Designing a minibinder against an HMA domain

Target, an HMA domain-containing protein from Actinomycetota: MLITRTYHVPDISCDHCRTSIEAELDKLEGVGSRQVDLTDKTVTVEGMASEEAVTKAISDAGYEVERVEGAGSTGGHPGPIL

Starting design, a helical minibinder of 85 residues: SYRVRRIIRRIERTIREVERLLEQVRNADDLRRDFRAVKPHRQRILEKIREAGPDADRYLDLLQIILDSLREIRRKLLERLRQNN

Co-folded model of the target and the binder:
């Protein structure tokens, strides 16, 4: 199932930031599309890759995800099931 | 890692070249902005390399991206300097 999430990455500001994040995302399986917006400071990823895998890839590029939005996102804490 | 140290040295040399060129080119605020973004990113990658220990070579492509960005900034500065002389 394809899921679209938007990752807020406040420290991206430049073309090499985008290129570094794209390079790490391209190593993941399950990434259908990815778009880095330098104005909004976001990375939008569509595909089957998990929120955790994408967050780790952005961290490996040298940037930290502040928060995540999108279908199926809960900030990575489903908690105990009620 | 020998390859990681070598590319870091090239990055440092290119940074010094860009700094010298930025002193000579007045109309380069866009390039100064791009250059200012490089230093924190370089520092974050250096920290990842230190934490990676024996896996440091996985960051060679990111270091190359930083070097390519610096070389592009240098190229644009040299082009503007030639046009302003």
């Amino acid at each position: 199932m394809l899921i679209t999430r938007t990752y807020h990455v406040p420290d991206i500001s430049c073309d090499h930031c985008r290129t570094s994040i794209e390079a790490e995302l391209d190593k993941l399986e399950g990434v259908g599309s990815r778009q880095v917006d330098l104005t909004d400071k976001t990375v939008t990823v569509e595909g089957m890759a998990s929120e955790e895998a994408v967050t780790k890839a952005i961290s490996d590029a040298g940037y930290e995800v502040e928060r995540v939005e999108g279908a199926g996102s809960t900030g990575g804490h489903p908690g105990p099931i009620l | 890692s020998y390859r990681v140290r070598r590319i870091i040295r090239r990055i440092e040399r290119t940074i010094r070249e860009v700094e010298r060129l930025l002193e000579q080119v007045r109309n380069a605020d866009d390039l100064r902005r791009d250059f200012r973004a490089v230093k924190p990113h370089r520092q974050r990658i250096l920290e990842k390399i230190r934490e990676a220990g024996p896996d440091a070579d996985r960051y060679l492509d990111l270091l190359q991206i930083i070097l390519d960005s610096l070389r592009e900034i240098r190229r644009k500065l040299l082009e503007r300097l030639r046009q302003n002389n």

The site on the target combines helical residues (H16, T19, S20, A23, E24, K27, K56, S59, D60 and A61) with loop residues (D11, S13, C14, G62 and Y63). The starting binder meets it with its second and third helices. From helix 2, A37 rests against target C14 and V38 against target H16. Binder H41 hydrogen bonds to target H16, Y63 and the backbone of A61, while binder R44 and K48 hydrogen bond to the target backbone at G62 and S59, respectively.

From helix 3, R58 forms salt bridges with target E24 and D60, and D61 forms one with target K27. Binder L62 lies against target S20, E24 and A61, binder I65 against target H16 and T19, and binder S69 against target H16.

All structures here, and all verdicts on whether binding rises, falls or holds, come from computation rather than experiment. Substitutions are always in the binder, and each trial is built on and compared with the current lead, which at first is the starting design.

Trial 1. With R58→P, predicted affinity is lower. The arginine pairs with target E24 and D60, although it also sits near the like charge of K27. Proline cannot form salt bridges and lacks the backbone NH that a helix relies on, so either effect could contribute. The variant cannot be placed reliably on the target, and the starting design is kept.

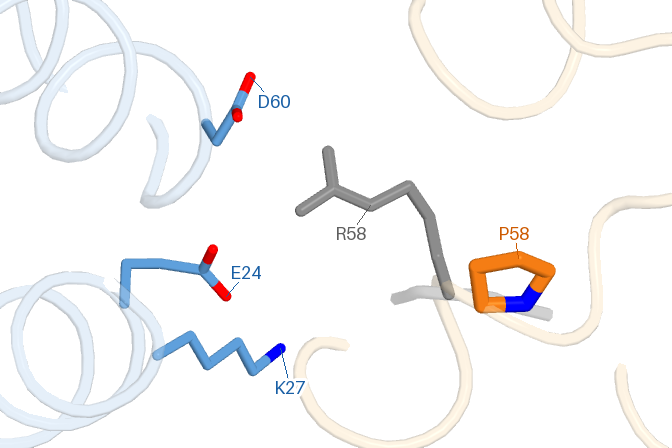
R58→P near target E24, K27 and D60, with the old side chain in gray, the new one in orange and target residues in blue. Throughout, dashed lines are the polar contacts of just the one model drawn; the text counts only contacts that most of the models share.

Trial 2. R44→I, K48→L and R58→Y together bring a large predicted loss. The original side chains hydrogen bond to target G62 and S59 and form salt bridges with E24 and D60. Isoleucine and leucine have no side-chain donors, and tyrosine has no positive charge, so the variant probably gives up much of its polar attachment. Its position on the target is uncertain, and no single substitution can be blamed.

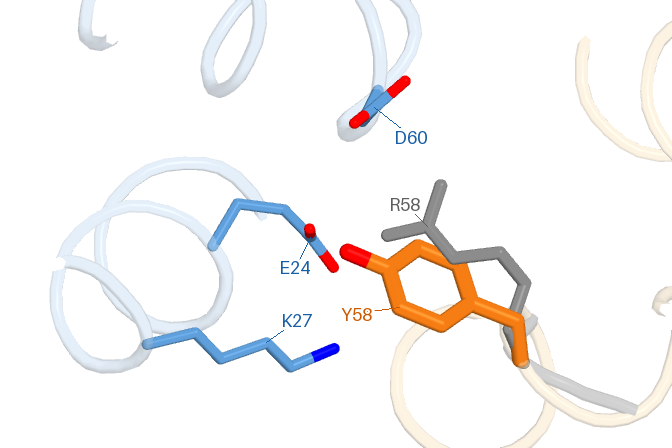
R58→Y beside target E24, K27 and D60, with the variant overlaid on the earlier design's pose.

Trial 3. The R20→E variant is expected to be a much weaker binder. Binder R20 belongs to helix 1 and has no lasting contact with the target, yet reversing its charge leaves the model without a dependable complex. The contacts do not explain this, though an effect on the binder's own fold or overall charge is conceivable.

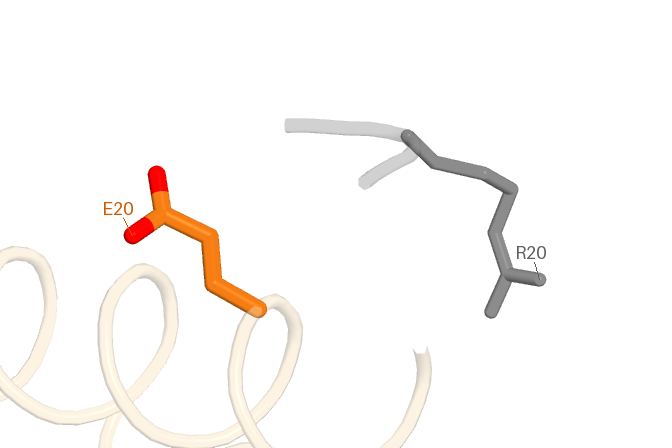
R20→E, with the variant overlaid on the earlier design's pose and no target residue close enough to draw.

Trial 4. R36→Q and L81→R give a large predicted gain. Neither position, in helix 2 and helix 3 respectively, touches the target steadily before or after, but the interface shifts elsewhere. Binder I66 now rests against target H16 and binder S69 hydrogen bonds to it, while binder I65 leaves it. Binder H41 loses its hydrogen bond to target Y63, and binder R58 is no longer close to target K27. A better fit around H16 and less charge repulsion may account for the gain, which cannot be assigned to either substitution alone. This variant becomes the current lead.

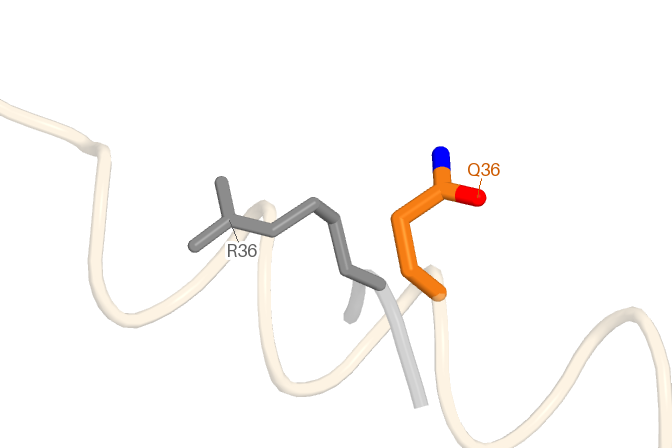
R36→Q, with no target residue near enough to be shown.

Trial 5. Predicted affinity is much lower after R5→M. Neither side chain at this helix 1 position makes steady contact with the target. Across the interface, however, binder I66 loses touch with target H16 and S69 loses its hydrogen bond to it, while binder H41 and R44 pick up contacts with target Y63. This partly reverses the shift of trial 4 and suggests that the arrangement around H16 is worth more than the Y63 contacts. How so remote a substitution causes the shift is unclear.

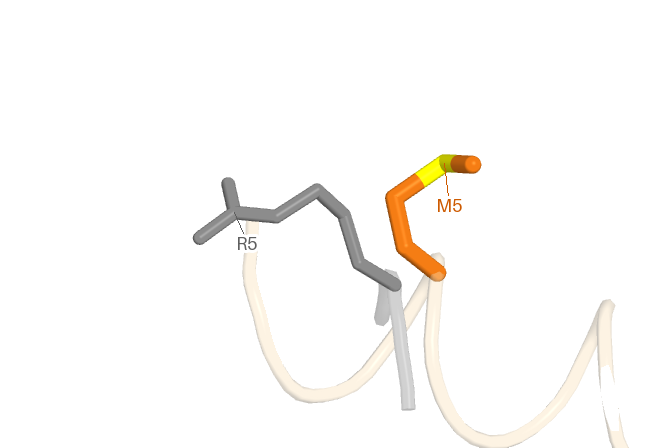
R5→M, which has no target residue within drawing range.

Trial 6. Combining N27→D with L62→I produces a large predicted loss. Binder position 27 is in a loop and stays clear of the target. At position 62, isoleucine keeps the contacts with target S20 and E24 but no longer reaches A61, perhaps because it branches closer to the backbone than leucine does. Once again the I66 contact and S69 hydrogen bond with target H16 disappear as binder H41 regains its bond to Y63. The two substitutions' shares of the loss cannot be separated.

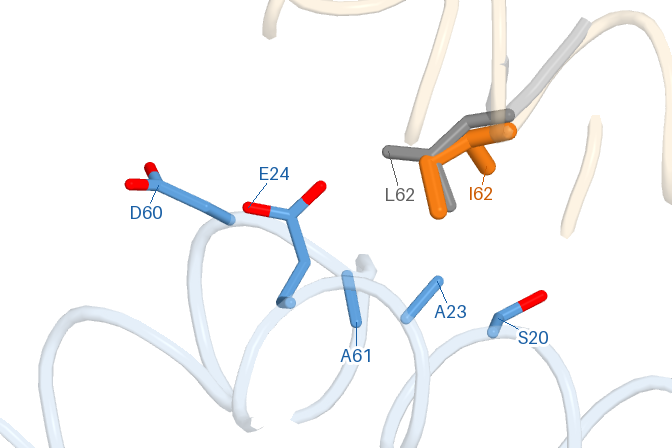
L62→I among target S20, A23, E24, D60 and A61.

Trial 7. A much weaker binder is expected from K48→H with I66→T. In the current lead, K48 hydrogen bonds to the backbone of target S59 and lies against D60, and I66 touches target H16. Histidine is shorter than lysine and mostly uncharged, and threonine offers less nonpolar surface than isoleucine. Either could loosen the interface, but the modelled complex is too uncertain to show which does.

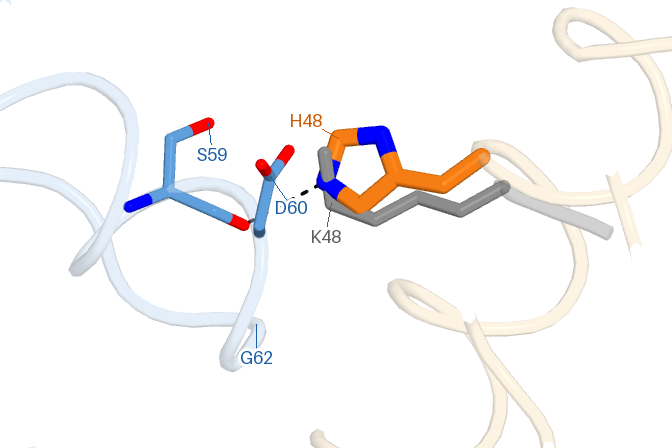
K48→H near target S59, D60 and G62.

Trial 8. Y59→F and I66→L lower the predicted affinity. Binder Y59 only grazes target D60, and phenylalanine sits against it more fully. Leucine at 66 keeps the contact with target H16. Meanwhile binder R44 gives up its hydrogen bond to the backbone of target G62 and leans on D11 and Y63 instead. One reading is that added surface contact does not repay a lost backbone hydrogen bond, although neither substitution is tested alone.

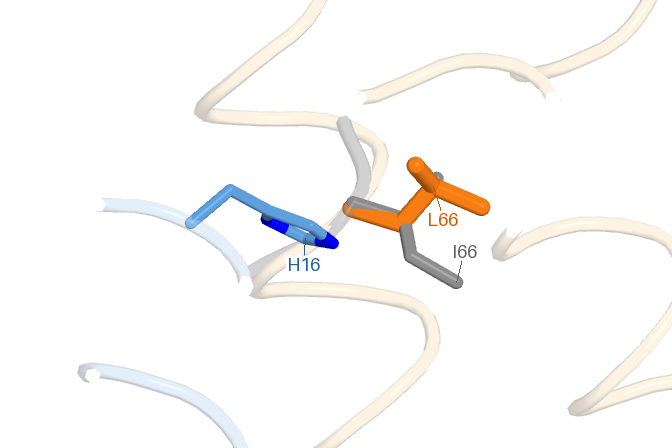
I66→L next to target H16.

Trial 9. For H41→N with I65→S, the predicted loss is large. Binder H41 is richly connected: it hydrogen bonds to target H16 and the backbone of A61, and its ring fits against H16, G62 and Y63. Asparagine can hydrogen bond but has no ring to fill that space. Serine, in turn, lacks the bulk with which binder I65 covers target T19. No reliable binding arrangement emerges, and either substitution or both may be responsible.

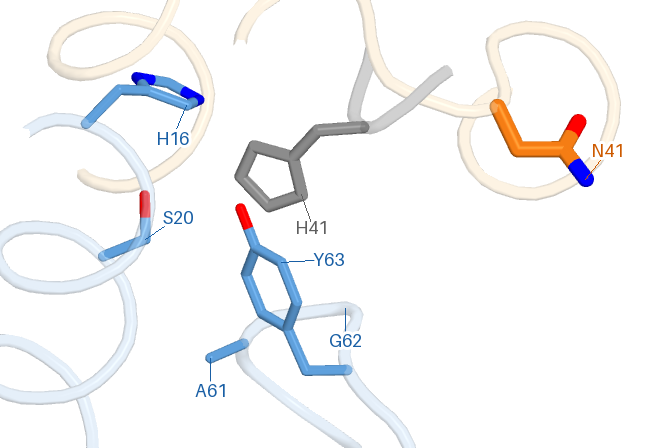
H41→N amid target H16, S20, A61, G62 and Y63, with the variant overlaid on the earlier design's pose.

Trial 10. With R10→D, V38→I and D61→E, predicted affinity is higher. Binder D61 scarcely reaches target K27 in the current lead, whereas glutamate, one methylene longer, forms a salt bridge with it. Isoleucine at 38 keeps valine's contact with target H16 using a slightly larger side chain, and position 10 in helix 1 stays away from the target. The salt bridge is the most visible explanation, but the gain belongs to the set, and all three substitutions are carried into the new lead.

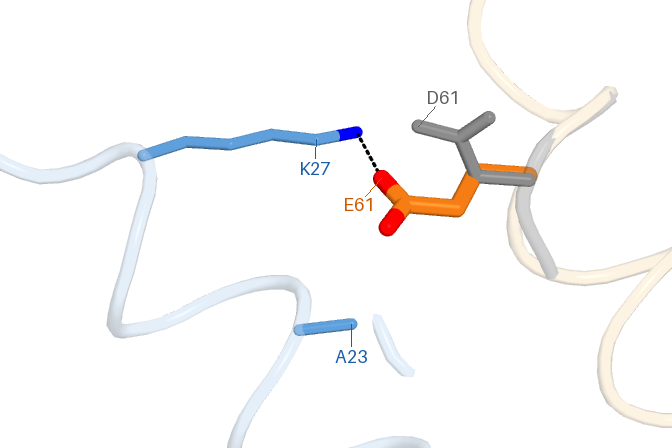
D61→E beside target A23 and K27.

Trial 11. I38→T together with I65→S is expected to make a far weaker binder. These isoleucines lie against target H16 and T19, respectively, and both give way to smaller side chains bearing a hydroxyl. The model no longer settles on a trustworthy complex. I65→S also appears in trial 9, which casts suspicion on it without isolating it.

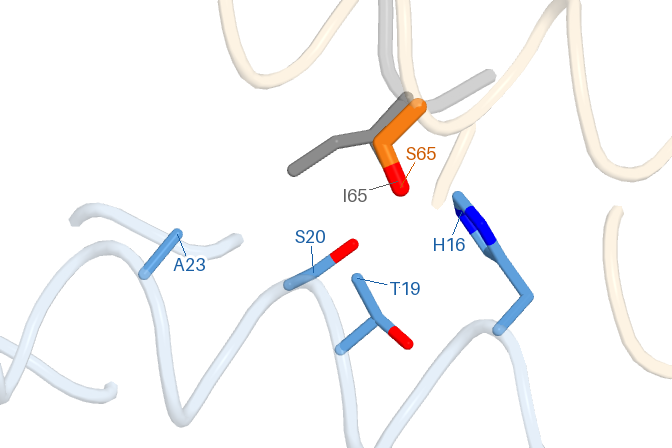
I65→S near target H16, T19, S20 and A23.

Trial 12. Predicted affinity falls sharply with R44→N, I45→Q and I65→Q. Asparagine may be too short to reproduce the hydrogen bond from binder R44 to the backbone of target G62. The glutamines put polar amides in place of I45, which brushes target D60, A61 and G62, and I65, which covers target T19. The variant's placement is unresolved, so these remain possible causes only.

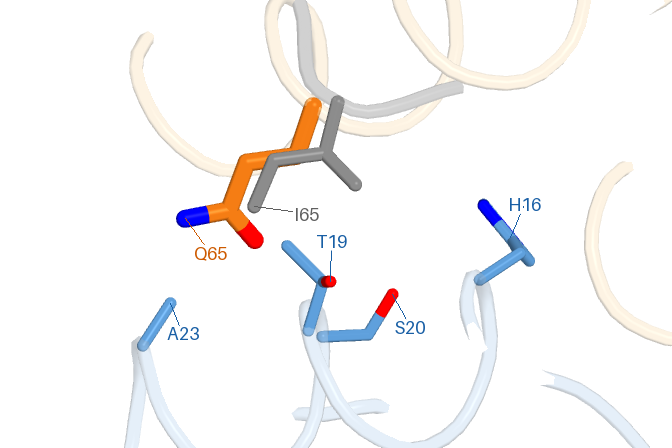
I65→Q near target H16, T19, S20 and A23, with the variant overlaid on the earlier design's pose.

Trial 13. L62→H on its own gives a predicted loss. Histidine keeps leucine's contacts with target S20, E24 and A61 and adds a hydrogen bond to E24. Binder R44 and K48 also gain contacts, with target G62 and Y63 and with S59, respectively. Against this, binder H41 no longer rests on target G62, and the I66 contact and S69 hydrogen bond with H16 are lost. A rigid polar ring here seems to disturb the wider fit by more than its hydrogen bond is worth.

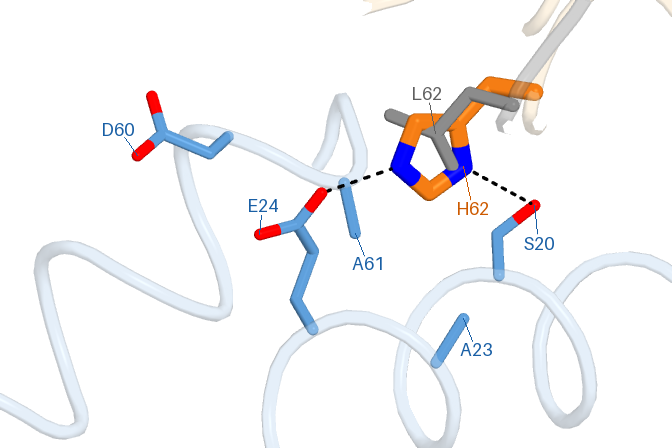
L62→H among target S20, A23, E24, D60 and A61.

Trial 14. I65→G leaves the predicted affinity much lower. The contact with target T19 is gone, and glycine has only a glancing contact with H16. Glycine also tends to destabilize helices, which may add to the cost. This substitution isolates position 65 and agrees with the serine and glutamine variants, so a bulky nonpolar side chain appears to be needed here. The current lead keeps I65.

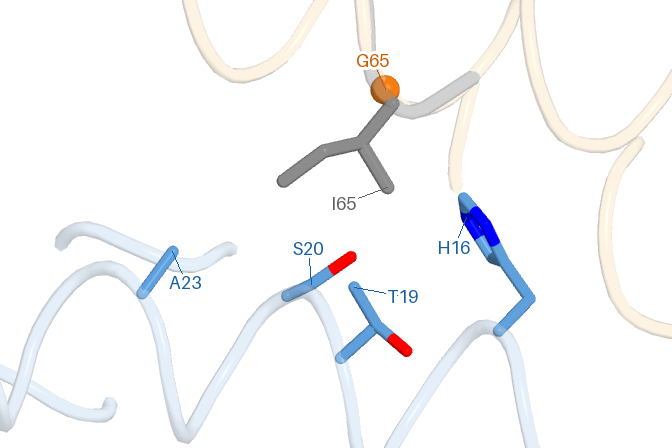
I65→G facing target H16, T19, S20 and A23.

Trial 15. A large predicted loss follows K39→R, R58→K and I66→R. Binder K39 has no steady partner on the target. Binder R58 now pairs with target D60 near the like charge of K56, and lysine preserves its charge with less reach. Arginine at 66 puts a long, charged side chain where isoleucine meets target H16. That is the most drastic chemical change of the three, but without a dependable model of the complex its role is a guess.

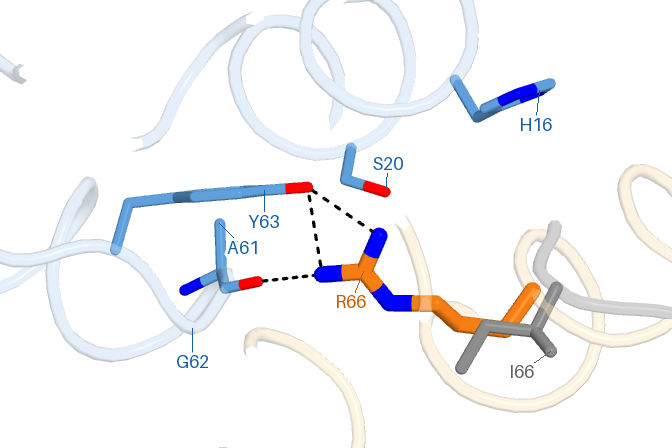
I66→R near target H16, S20, A61, G62 and Y63.

Trial 16. The P40→D variant is expected to be a stronger binder. Neither residue contacts the target steadily, and no change in the interface accounts for the gain. Position 40 lies in helix 2 directly before binder H41, so removing the proline may steady the helix that presents this histidine. The added negative charge could also play a part. D40 is retained in the new lead.

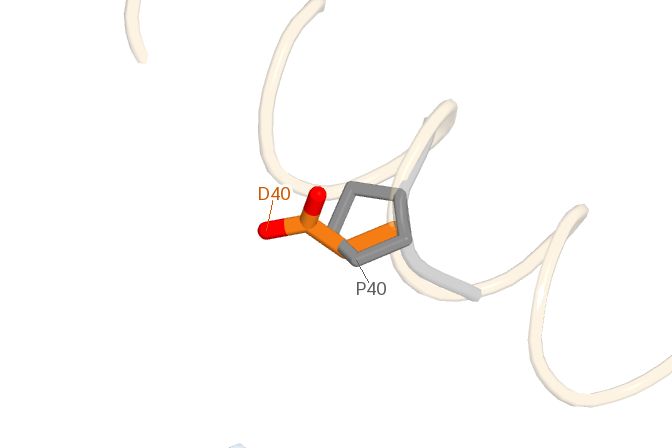
P40→D, with no target residue close enough to appear.

Trial 17. H41→F with K48→R results in a large predicted loss. Phenylalanine supplies a ring but cannot make histidine's hydrogen bonds to target H16 and the backbone of A61. Arginine keeps the charge of K48, though its broader tip may suit the backbone of target S59 less well. The variant has no well-defined position on the target. Taken with trial 9, this hints that position 41 needs both a ring and hydrogen bonding, but each of those trials includes a second substitution.

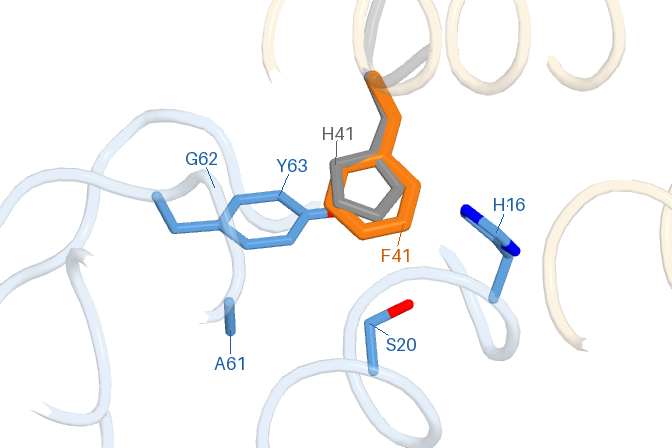
H41→F amid target H16, S20, A61, G62 and Y63, with the variant overlaid on the earlier design's pose.

Trial 18. Predicted affinity is essentially unchanged by L62→M. Methionine meets target S20, E24 and A61 just as leucine does, and binder K48 gains a further hydrogen bond to target S59 with no evident benefit. Being nonpolar, flexible and unbranched, methionine can probably adopt a fit that isoleucine and histidine do not. The current lead keeps L62.

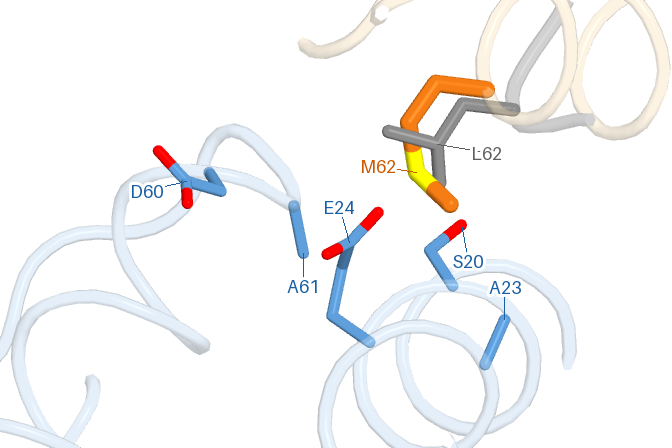
L62→M among target S20, A23, E24, D60 and A61.

The best design overall is the lead from trial 16, which carries R10→D, R36→Q, V38→I, P40→D, D61→E and L81→R. Its interface is modelled with confidence, and it is expected to be a much stronger binder than the starting design.

Final design: SYRVRRIIRDIERTIREVERLLEQVRNADDLRRDFQAIKDHRQRILEKIREAGPDADRYLELLQIILDSLREIRRKLLERRRQNN

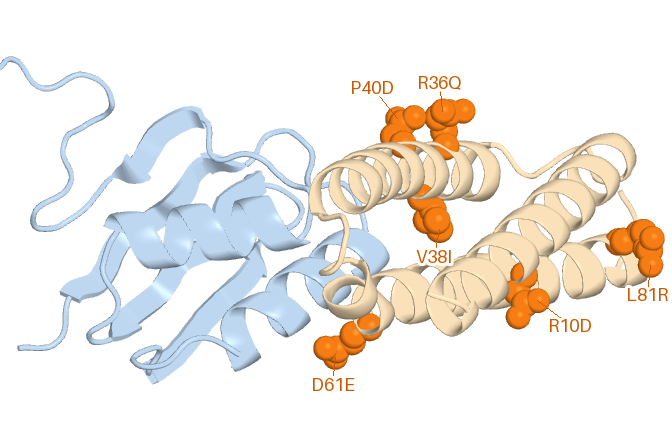
The final complex, with the target in pale blue, the binder in pale orange and the side chains that differ from the start as orange spheres.

The predictions favor a binder that surrounds target H16, with nonpolar I38 and I66 against it and H41 and S69 hydrogen bonding to it. Histidine suits position 41 because it also bonds to the backbone of target A61 and fits against G62 and Y63. Alongside, position 65 calls for a bulky nonpolar side chain over target T19, and position 62 for leucine or methionine against target S20, E24 and A61.

Around this core, the favored design uses long charged side chains: R44 and K48 reach the target backbone at G62 and S59, R58 pairs with target D60, and E61 pairs with target K27. Support for several of these comes only from combined substitutions.

The predictions argue against small or polar residues at 65, histidine at 62, proline at 40 or 58, and added contacts that come at the expense of the fit around target H16. Positions away from the interface also deserve care, since replacing binder R5 with methionine or R20 with glutamate brings a large predicted loss even though neither arginine has a steady contact with the target.